Our target was an acyl carrier protein from Actinomycetota.

The target's sequence: MATTEEIRAQLAELVNDVAGTPVEDVQLDKSFVDDLDVDSLAMVEIIVGCEEKFGVTIPDEESKNLKTVGDAVAYIEAHS

The starting minibinder's sequence: MSARERRRLRRFLRRMFALLRDPGVTEREVRQLVADHPGVDLRRARARLELAVRLSGDPVARRNFRRYSRIFDQ

Backbone model:
Amino acid sequence: MATTEEIRAQLAELVNDVAGTPVEDVQLDKSFVDDLDVDSLAMVEIIVGCEEKFGVTIPDEESKNLKTVGDAVAYIEAHS
Amino acid sequence: MSARERRRLRRFLRRMFALLRDPGVTEREVRQLVADHPGVDLRRARARLELAVRLSGDPVARRNFRRYSRIFDQ
Repeated sequence: MATTEEIRAQLAELVNDVAGTPVEDVQLDKSFVDDLDVDSLAMVEIIVGCEEKFGVTIPDEESKNLKTVGDAVAYIEAHS
Repeated sequence: MSARERRRLRRFLRRMFALLRDPGVTEREVRQLVADHPGVDLRRARARLELAVRLSGDPVARRNFRRYSRIFDQ
């Protein structure tokens, strides 16, 4: 079972791969859109990457609620 | 899906999403872009484009996606 920090670190690598965001900027309190400048296509790629990397399913309605890195990590923790 | 397949899909999605945001896009242009990316899983691409269009809130992209989405059913 992966810890919160392990999930955050893997997500940070994914966000860097998709959007170029420095891994160190991808912290739990950061908003994908407002703080990290993730656009809608990058957000889709991150969501799909999370599904594949962590073995979770993220329905469209839930993806709208994943505004911060912490939201995504919490979702992954709860559903993996 | 392999890393290579994932990179192909990402490249296609970036180009197609940009094209669908062009108010002047034509059916020929959409078909040509699909043809330029053989091996892309078009059903998966369609689903991801639909979500990207929805999250973007861009009415041009939404209209063009609706207009041309059948091309991804090949």

Every structure and every change in binding here was predicted by computation, and none was measured.

Upon the binder replacements L51A and R70H, the complex was predicted to form more readily. On helix 3, L51 had rested against the target's V44 and D60. Alanine kept only the V44 contact, and the binder's L55 settled onto target S40 and M43, so the smaller side chain may have let the helix sit closer. Position 70, on helix 4, made no lasting contact either way, although the two replacements were not tested apart. This candidate became our baseline, the design to beat.

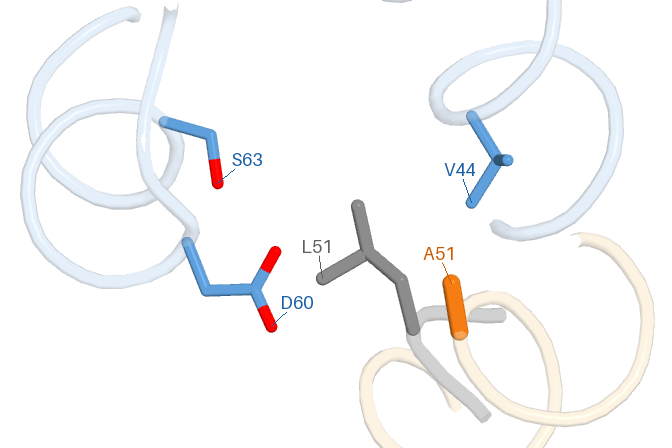
L51A is shown near target V44, D60 and S63, with the old side chain gray, the new one orange and the target's residues blue. Throughout, dashed lines are the polar contacts of just the one model drawn; the text counts only contacts that most of the models share.

The candidate with F17K, A51R and Y68H was expected to bind less avidly than the baseline. On helix 1, lysine traded the phenylalanine's packing against target L41 for a hydrogen bond to target S40. R51 reached the target's E51, D60 and I58 backbone, but the binder's R6 and R48 both lost their salt bridges to target E52. Position 68 stayed out of the interface. Perhaps the new polar contacts could not repay those losses, and we kept the baseline.

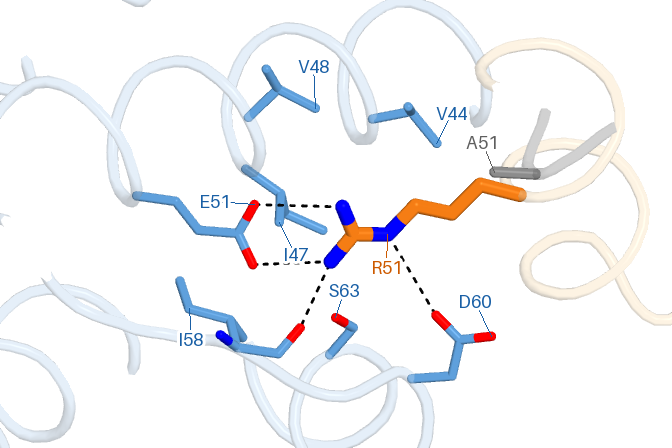
A51R is shown with target residues including V44, E51, I58 and D60.

With F17W alone, predicted target engagement improved. Tryptophan lay against target L41 just as phenylalanine had, while the binder's A52 gave up a backbone hydrogen bond to target S40. A reasonable inference is that the broader ring covered the hydrophobic leucine more fully. W17 joined the baseline.

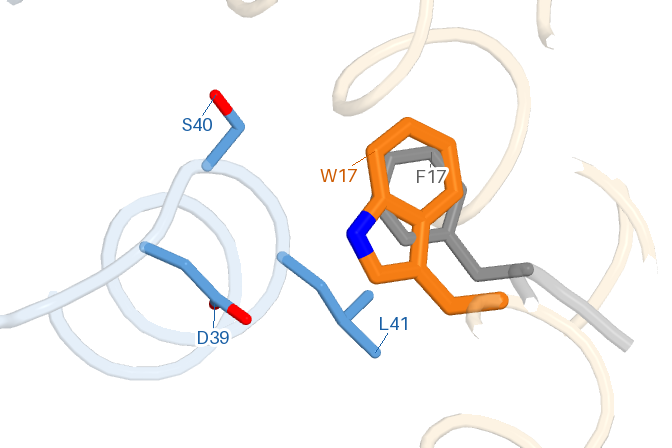
F17W is shown beside target D39, S40 and L41.

For the candidate carrying R48A, A52V and R54L, all on helix 3, the computed verdict was a greatly impaired binder. R48 had stretched across target V44, E45 and V48 and formed salt bridges with E45 and E52, whereas alanine only grazed V44. Leucine at 54 forfeited the salt bridge to target D60. Valine at 52 added contacts with target S40 and V44. Removing two positive charges from opposite an acidic surface was probably costly, though the valine may also have crowded the site. None of these was kept.

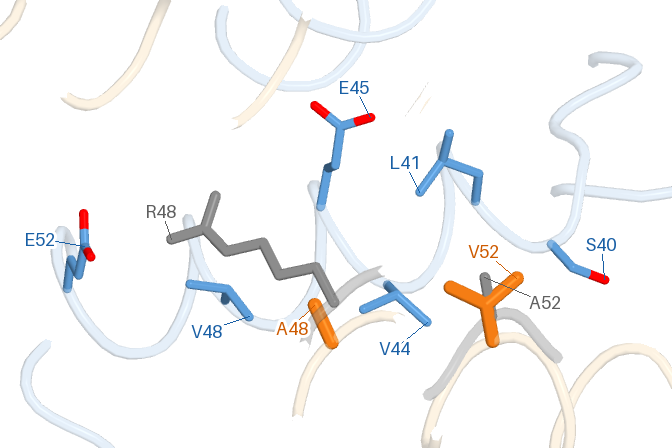
R48A and A52V are shown with target S40, L41, V44, E45, V48 and E52.

Upon W17F, A51R and A52S, the modelled complex formed far less readily, so the baseline stood. Positions 17 and 52 still touched target L41, and R51 again paired with target E51 and D60, but the binder's R48 came away from target V44. Undoing the tryptophan likely explains part of the drop. We cannot divide the blame further, but the extra salt bridges of R51 had now appeared in two losing candidates.

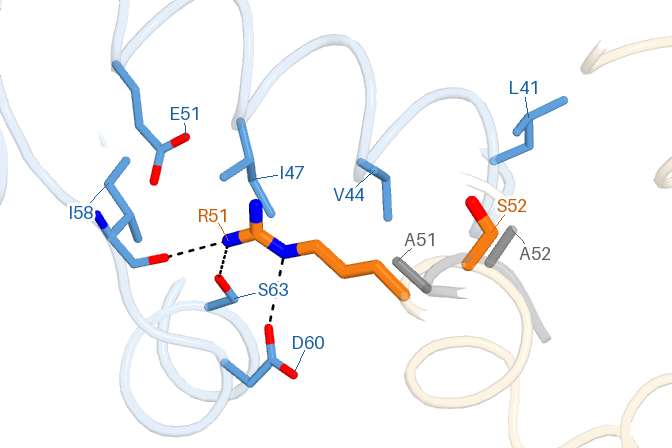
A51R and A52S are shown with target residues including L41, V44, E51 and D60.

The binder with R14G was predicted to bind about as avidly as the baseline. This helix 1 arginine had donated a hydrogen bond to the backbone of target V18, while glycine merely brushed target L41. The salt bridge from binder R10 to target E45 also disappeared. Both links were apparently dispensable in this setting, and the baseline retained R14.

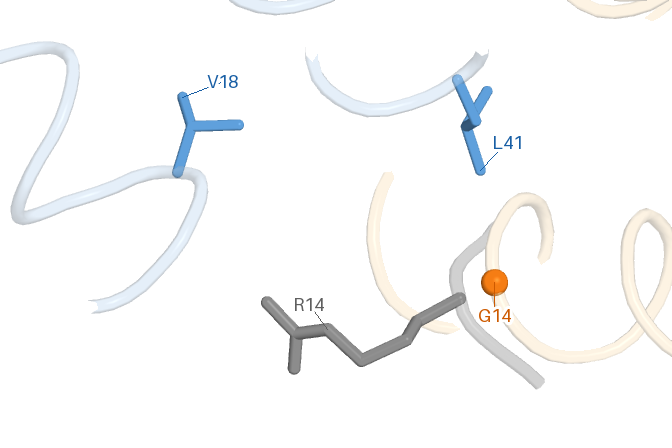
R14G is shown near target V18 and L41.

The predicted effect of R44V, A52Y and V60R was sharply reduced engagement. This candidate could not be placed reliably on the target, so we had no new contacts to read, and it was dropped. Of the three original residues, only A52 had been in steady contact, against target L41. That made the bulky tyrosine the natural suspect, without proving it.

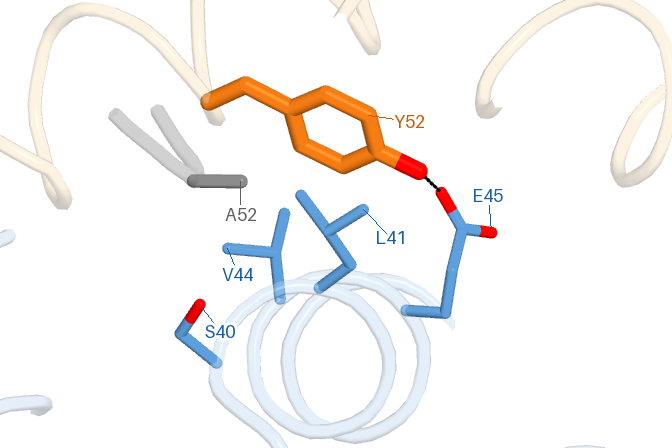
A52Y is shown with target S40, L41, V44 and E45.

For R10P with W17H, the verdict was a far weaker predicted binder, again without a trustworthy binding position. R10 had formed salt bridges with target D17 and E45 and leaned on V18, and W17 had covered target L41. Proline tends to disrupt a helix, and histidine offers much less hydrophobic surface than tryptophan. Either could have undermined helix 1, and neither went forward.

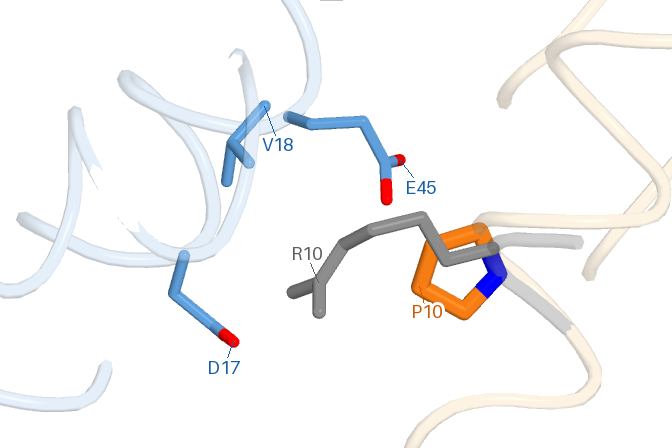
R10P is laid onto the earlier design's pose beside target D17, V18 and E45.

Upon A52Y by itself, the complex was predicted to form much less readily, and no dependable arrangement emerged. So the tyrosine alone was enough to do the damage. Alanine had sat directly against target L41, where there was presumably no room for an aromatic ring. A52 stayed.

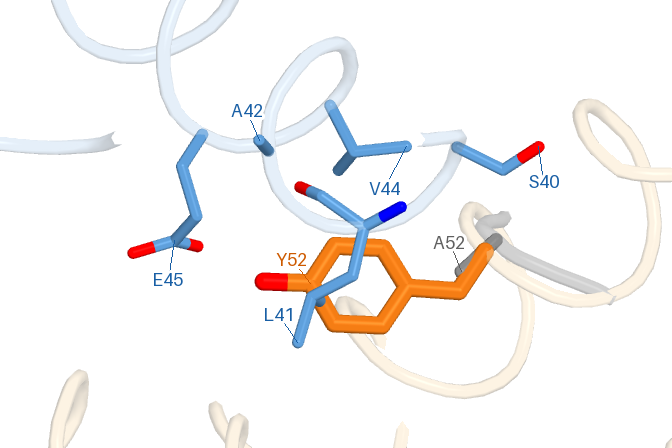
A52Y is laid onto the earlier design's pose among target S40, L41, A42, V44 and E45.

The candidate with L13K, R54Y and L55H was expected to bind far less avidly, and it was set aside. Its placement was too uncertain to interpret. In the baseline, L13 had touched target L41, R54 had paired with target D60, and L55 had covered target S40 and M43. Making two hydrophobic contacts polar while removing a charge pair plausibly took away too much at once.

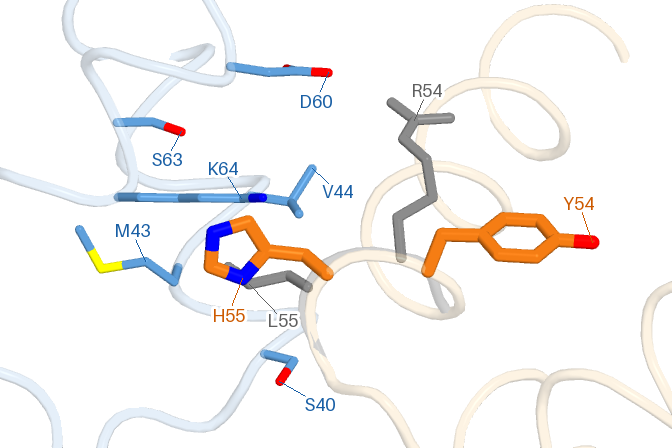
L55H and R54Y are laid onto the earlier design's pose near target residues including S40, M43 and D60.

With S56F, modelled engagement fell steeply. The serine on helix 3 had only skimmed target S40, whereas phenylalanine pressed against S40, M43 and V44. The binder shifted, its L55 lost target S40 and M43, and its R48 lost target V44. The ring seems to have won its contacts by displacing those of its neighbors, and the baseline was unchanged.

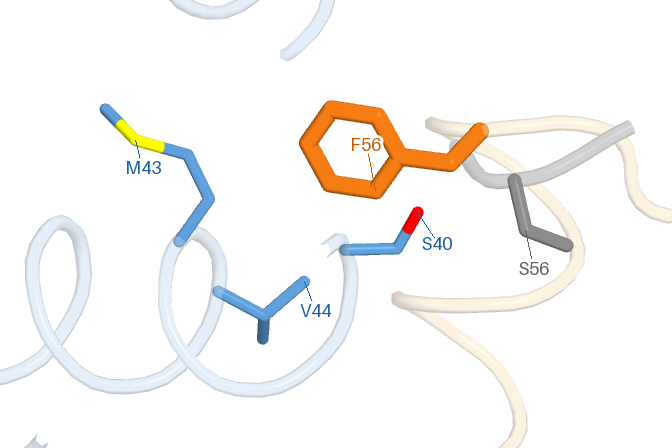
S56F is shown against target S40, M43 and V44.

The L13V candidate came out as a severely impaired binder in the prediction and was not kept. Valine still touched target L41 from helix 1, and binder R14 gained a contact there too. Binder R10 lost its salt bridge to target E45, but that had happened harmlessly with R14G, so the contacts do not explain the size of the drop. Valine's shorter reach and poorer fit to helices are possible reasons.

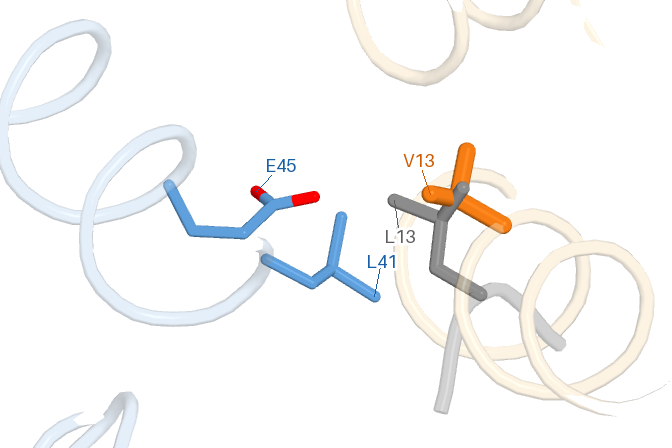
L13V is shown beside target L41 and E45.

Upon S56N, the computed complex formed far less readily. Asparagine, like serine, scarcely met target S40. Elsewhere, binder A52 regained its backbone hydrogen bond to that residue, and binder R10 slipped off target V18. These small changes offer no clear explanation. Still, two larger side chains had now fared badly at 56, which suggested a need for a small one, and serine remained.

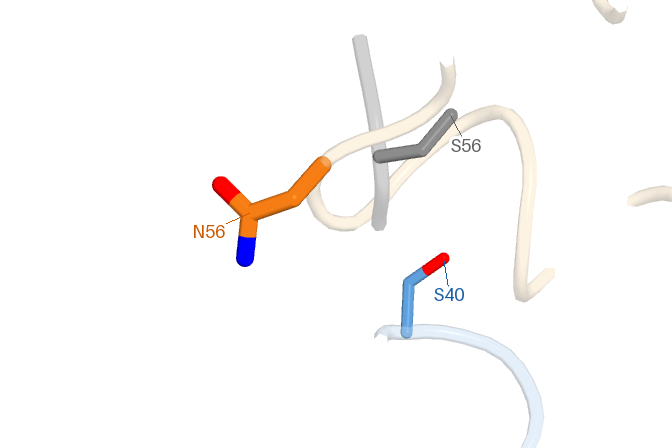
S56N is shown next to target S40.

The binder with R10H was predicted to bind more avidly than the baseline. Histidine gave up the salt bridges to target D17 and E45, but stayed against target V18 and hydrogen-bonded to its backbone. One helical turn away, binder R14 gained a salt bridge to target D39 and a contact with L41. That rearrangement may have outweighed the lost charge pairs, and H10 entered the baseline.

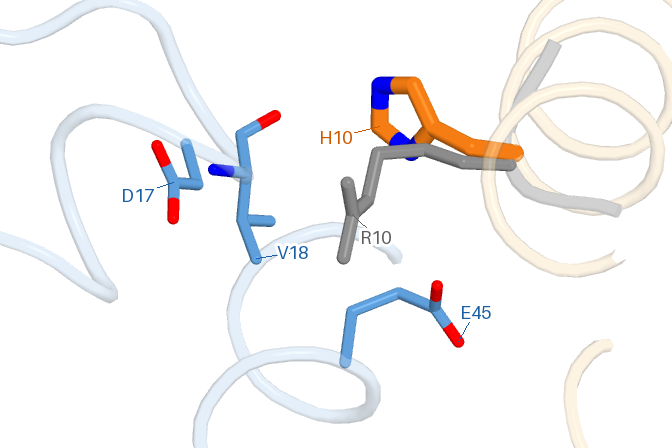
R10H is shown with target D17, V18 and E45.

The combined effect of H10R, L33A and R44I was improved predicted engagement, and all three were carried forward. The restored arginine recovered its salt bridges to target D17 and E45 and hydrogen-bonded to the D17 backbone. Binder positions 33, on helix 2, and 44, on helix 3, had no stable target contact before or after. Yet they were the only differences from the baseline that preceded R10H, so one or both evidently helped, perhaps through the binder's own fold. Whether arginine beat histidine in this new setting was not tested.

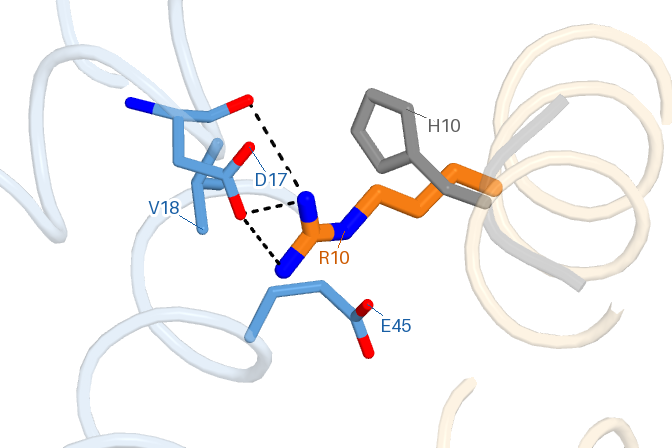
H10R is shown with target D17, V18 and E45.

For L49M, the computed verdict was a roughly equivalent binder. Leucine at this helix 3 position had made no persistent contact, while the longer, flexible methionine reached target L41. With several binder residues already around that leucine, another may have had little to add. The baseline kept L49.

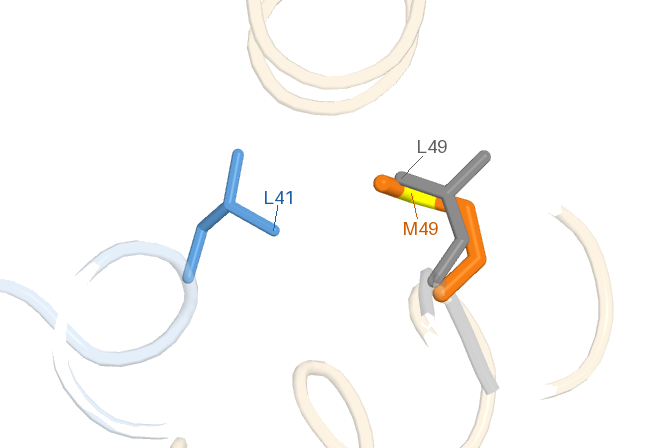
L49M is shown near target L41.

Upon W17V, the complex was expected to form far less readily, and the candidate was discarded without a reliable docking position. Tryptophan had lain over target L41, and the short, branched valine probably could not span the same gap. Being hydrophobic was evidently not enough at this position.

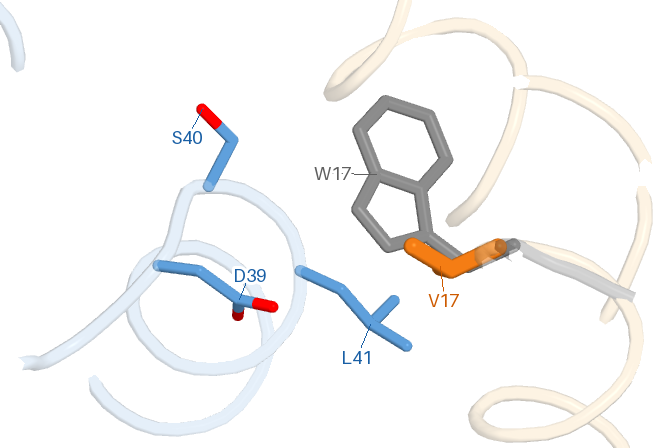
W17V is laid onto the earlier design's pose beside target D39, S40 and L41.

The best design overall therefore carried F17W, L33A, R44I, L51A and R70H. It was predicted to bind far better than the starting design, and its interface was modelled with confidence.

Its sequence: MSARERRRLRRFLRRMWALLRDPGVTEREVRQAVADHPGVDLRIARARLEAAVRLSGDPVARRNFRRYSHIFDQ

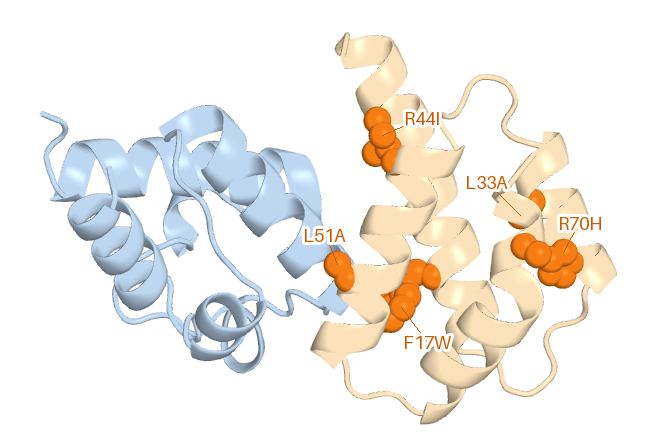
The whole final complex is shown with the target pale blue, the binder pale orange and the side chains that differ from the start as orange spheres.

So what did this target want from a binder? The predictions favored a hydrophobic cover for target L41, built from leucine at binder position 13, a large aromatic ring at 17, with tryptophan the best tried, and alanine at 52. Along helix 3, they favored a design with a small alanine at 51 against target V44, leucine at 55 over target S40 and M43, and serine at 56. Around that core, the best design met the target's acidic residues with arginines: binder R6 with target E52, R10 with D17 and E45, R14 with D39, R48 with E45, and R54 with D60. Not every arginine was essential, since earlier baselines had accepted histidine at 10 and glycine at 14.

The predictions argued against tyrosine at binder position 52, larger side chains at 56, and valine at 13 or 17. On evidence from combined replacements only, they also disfavored removing R48 and R54, putting arginine at 51 or proline at 10, and making the hydrophobic contacts polar. Above all, they favored a close fit around target L41 and V44 over simply adding contacts.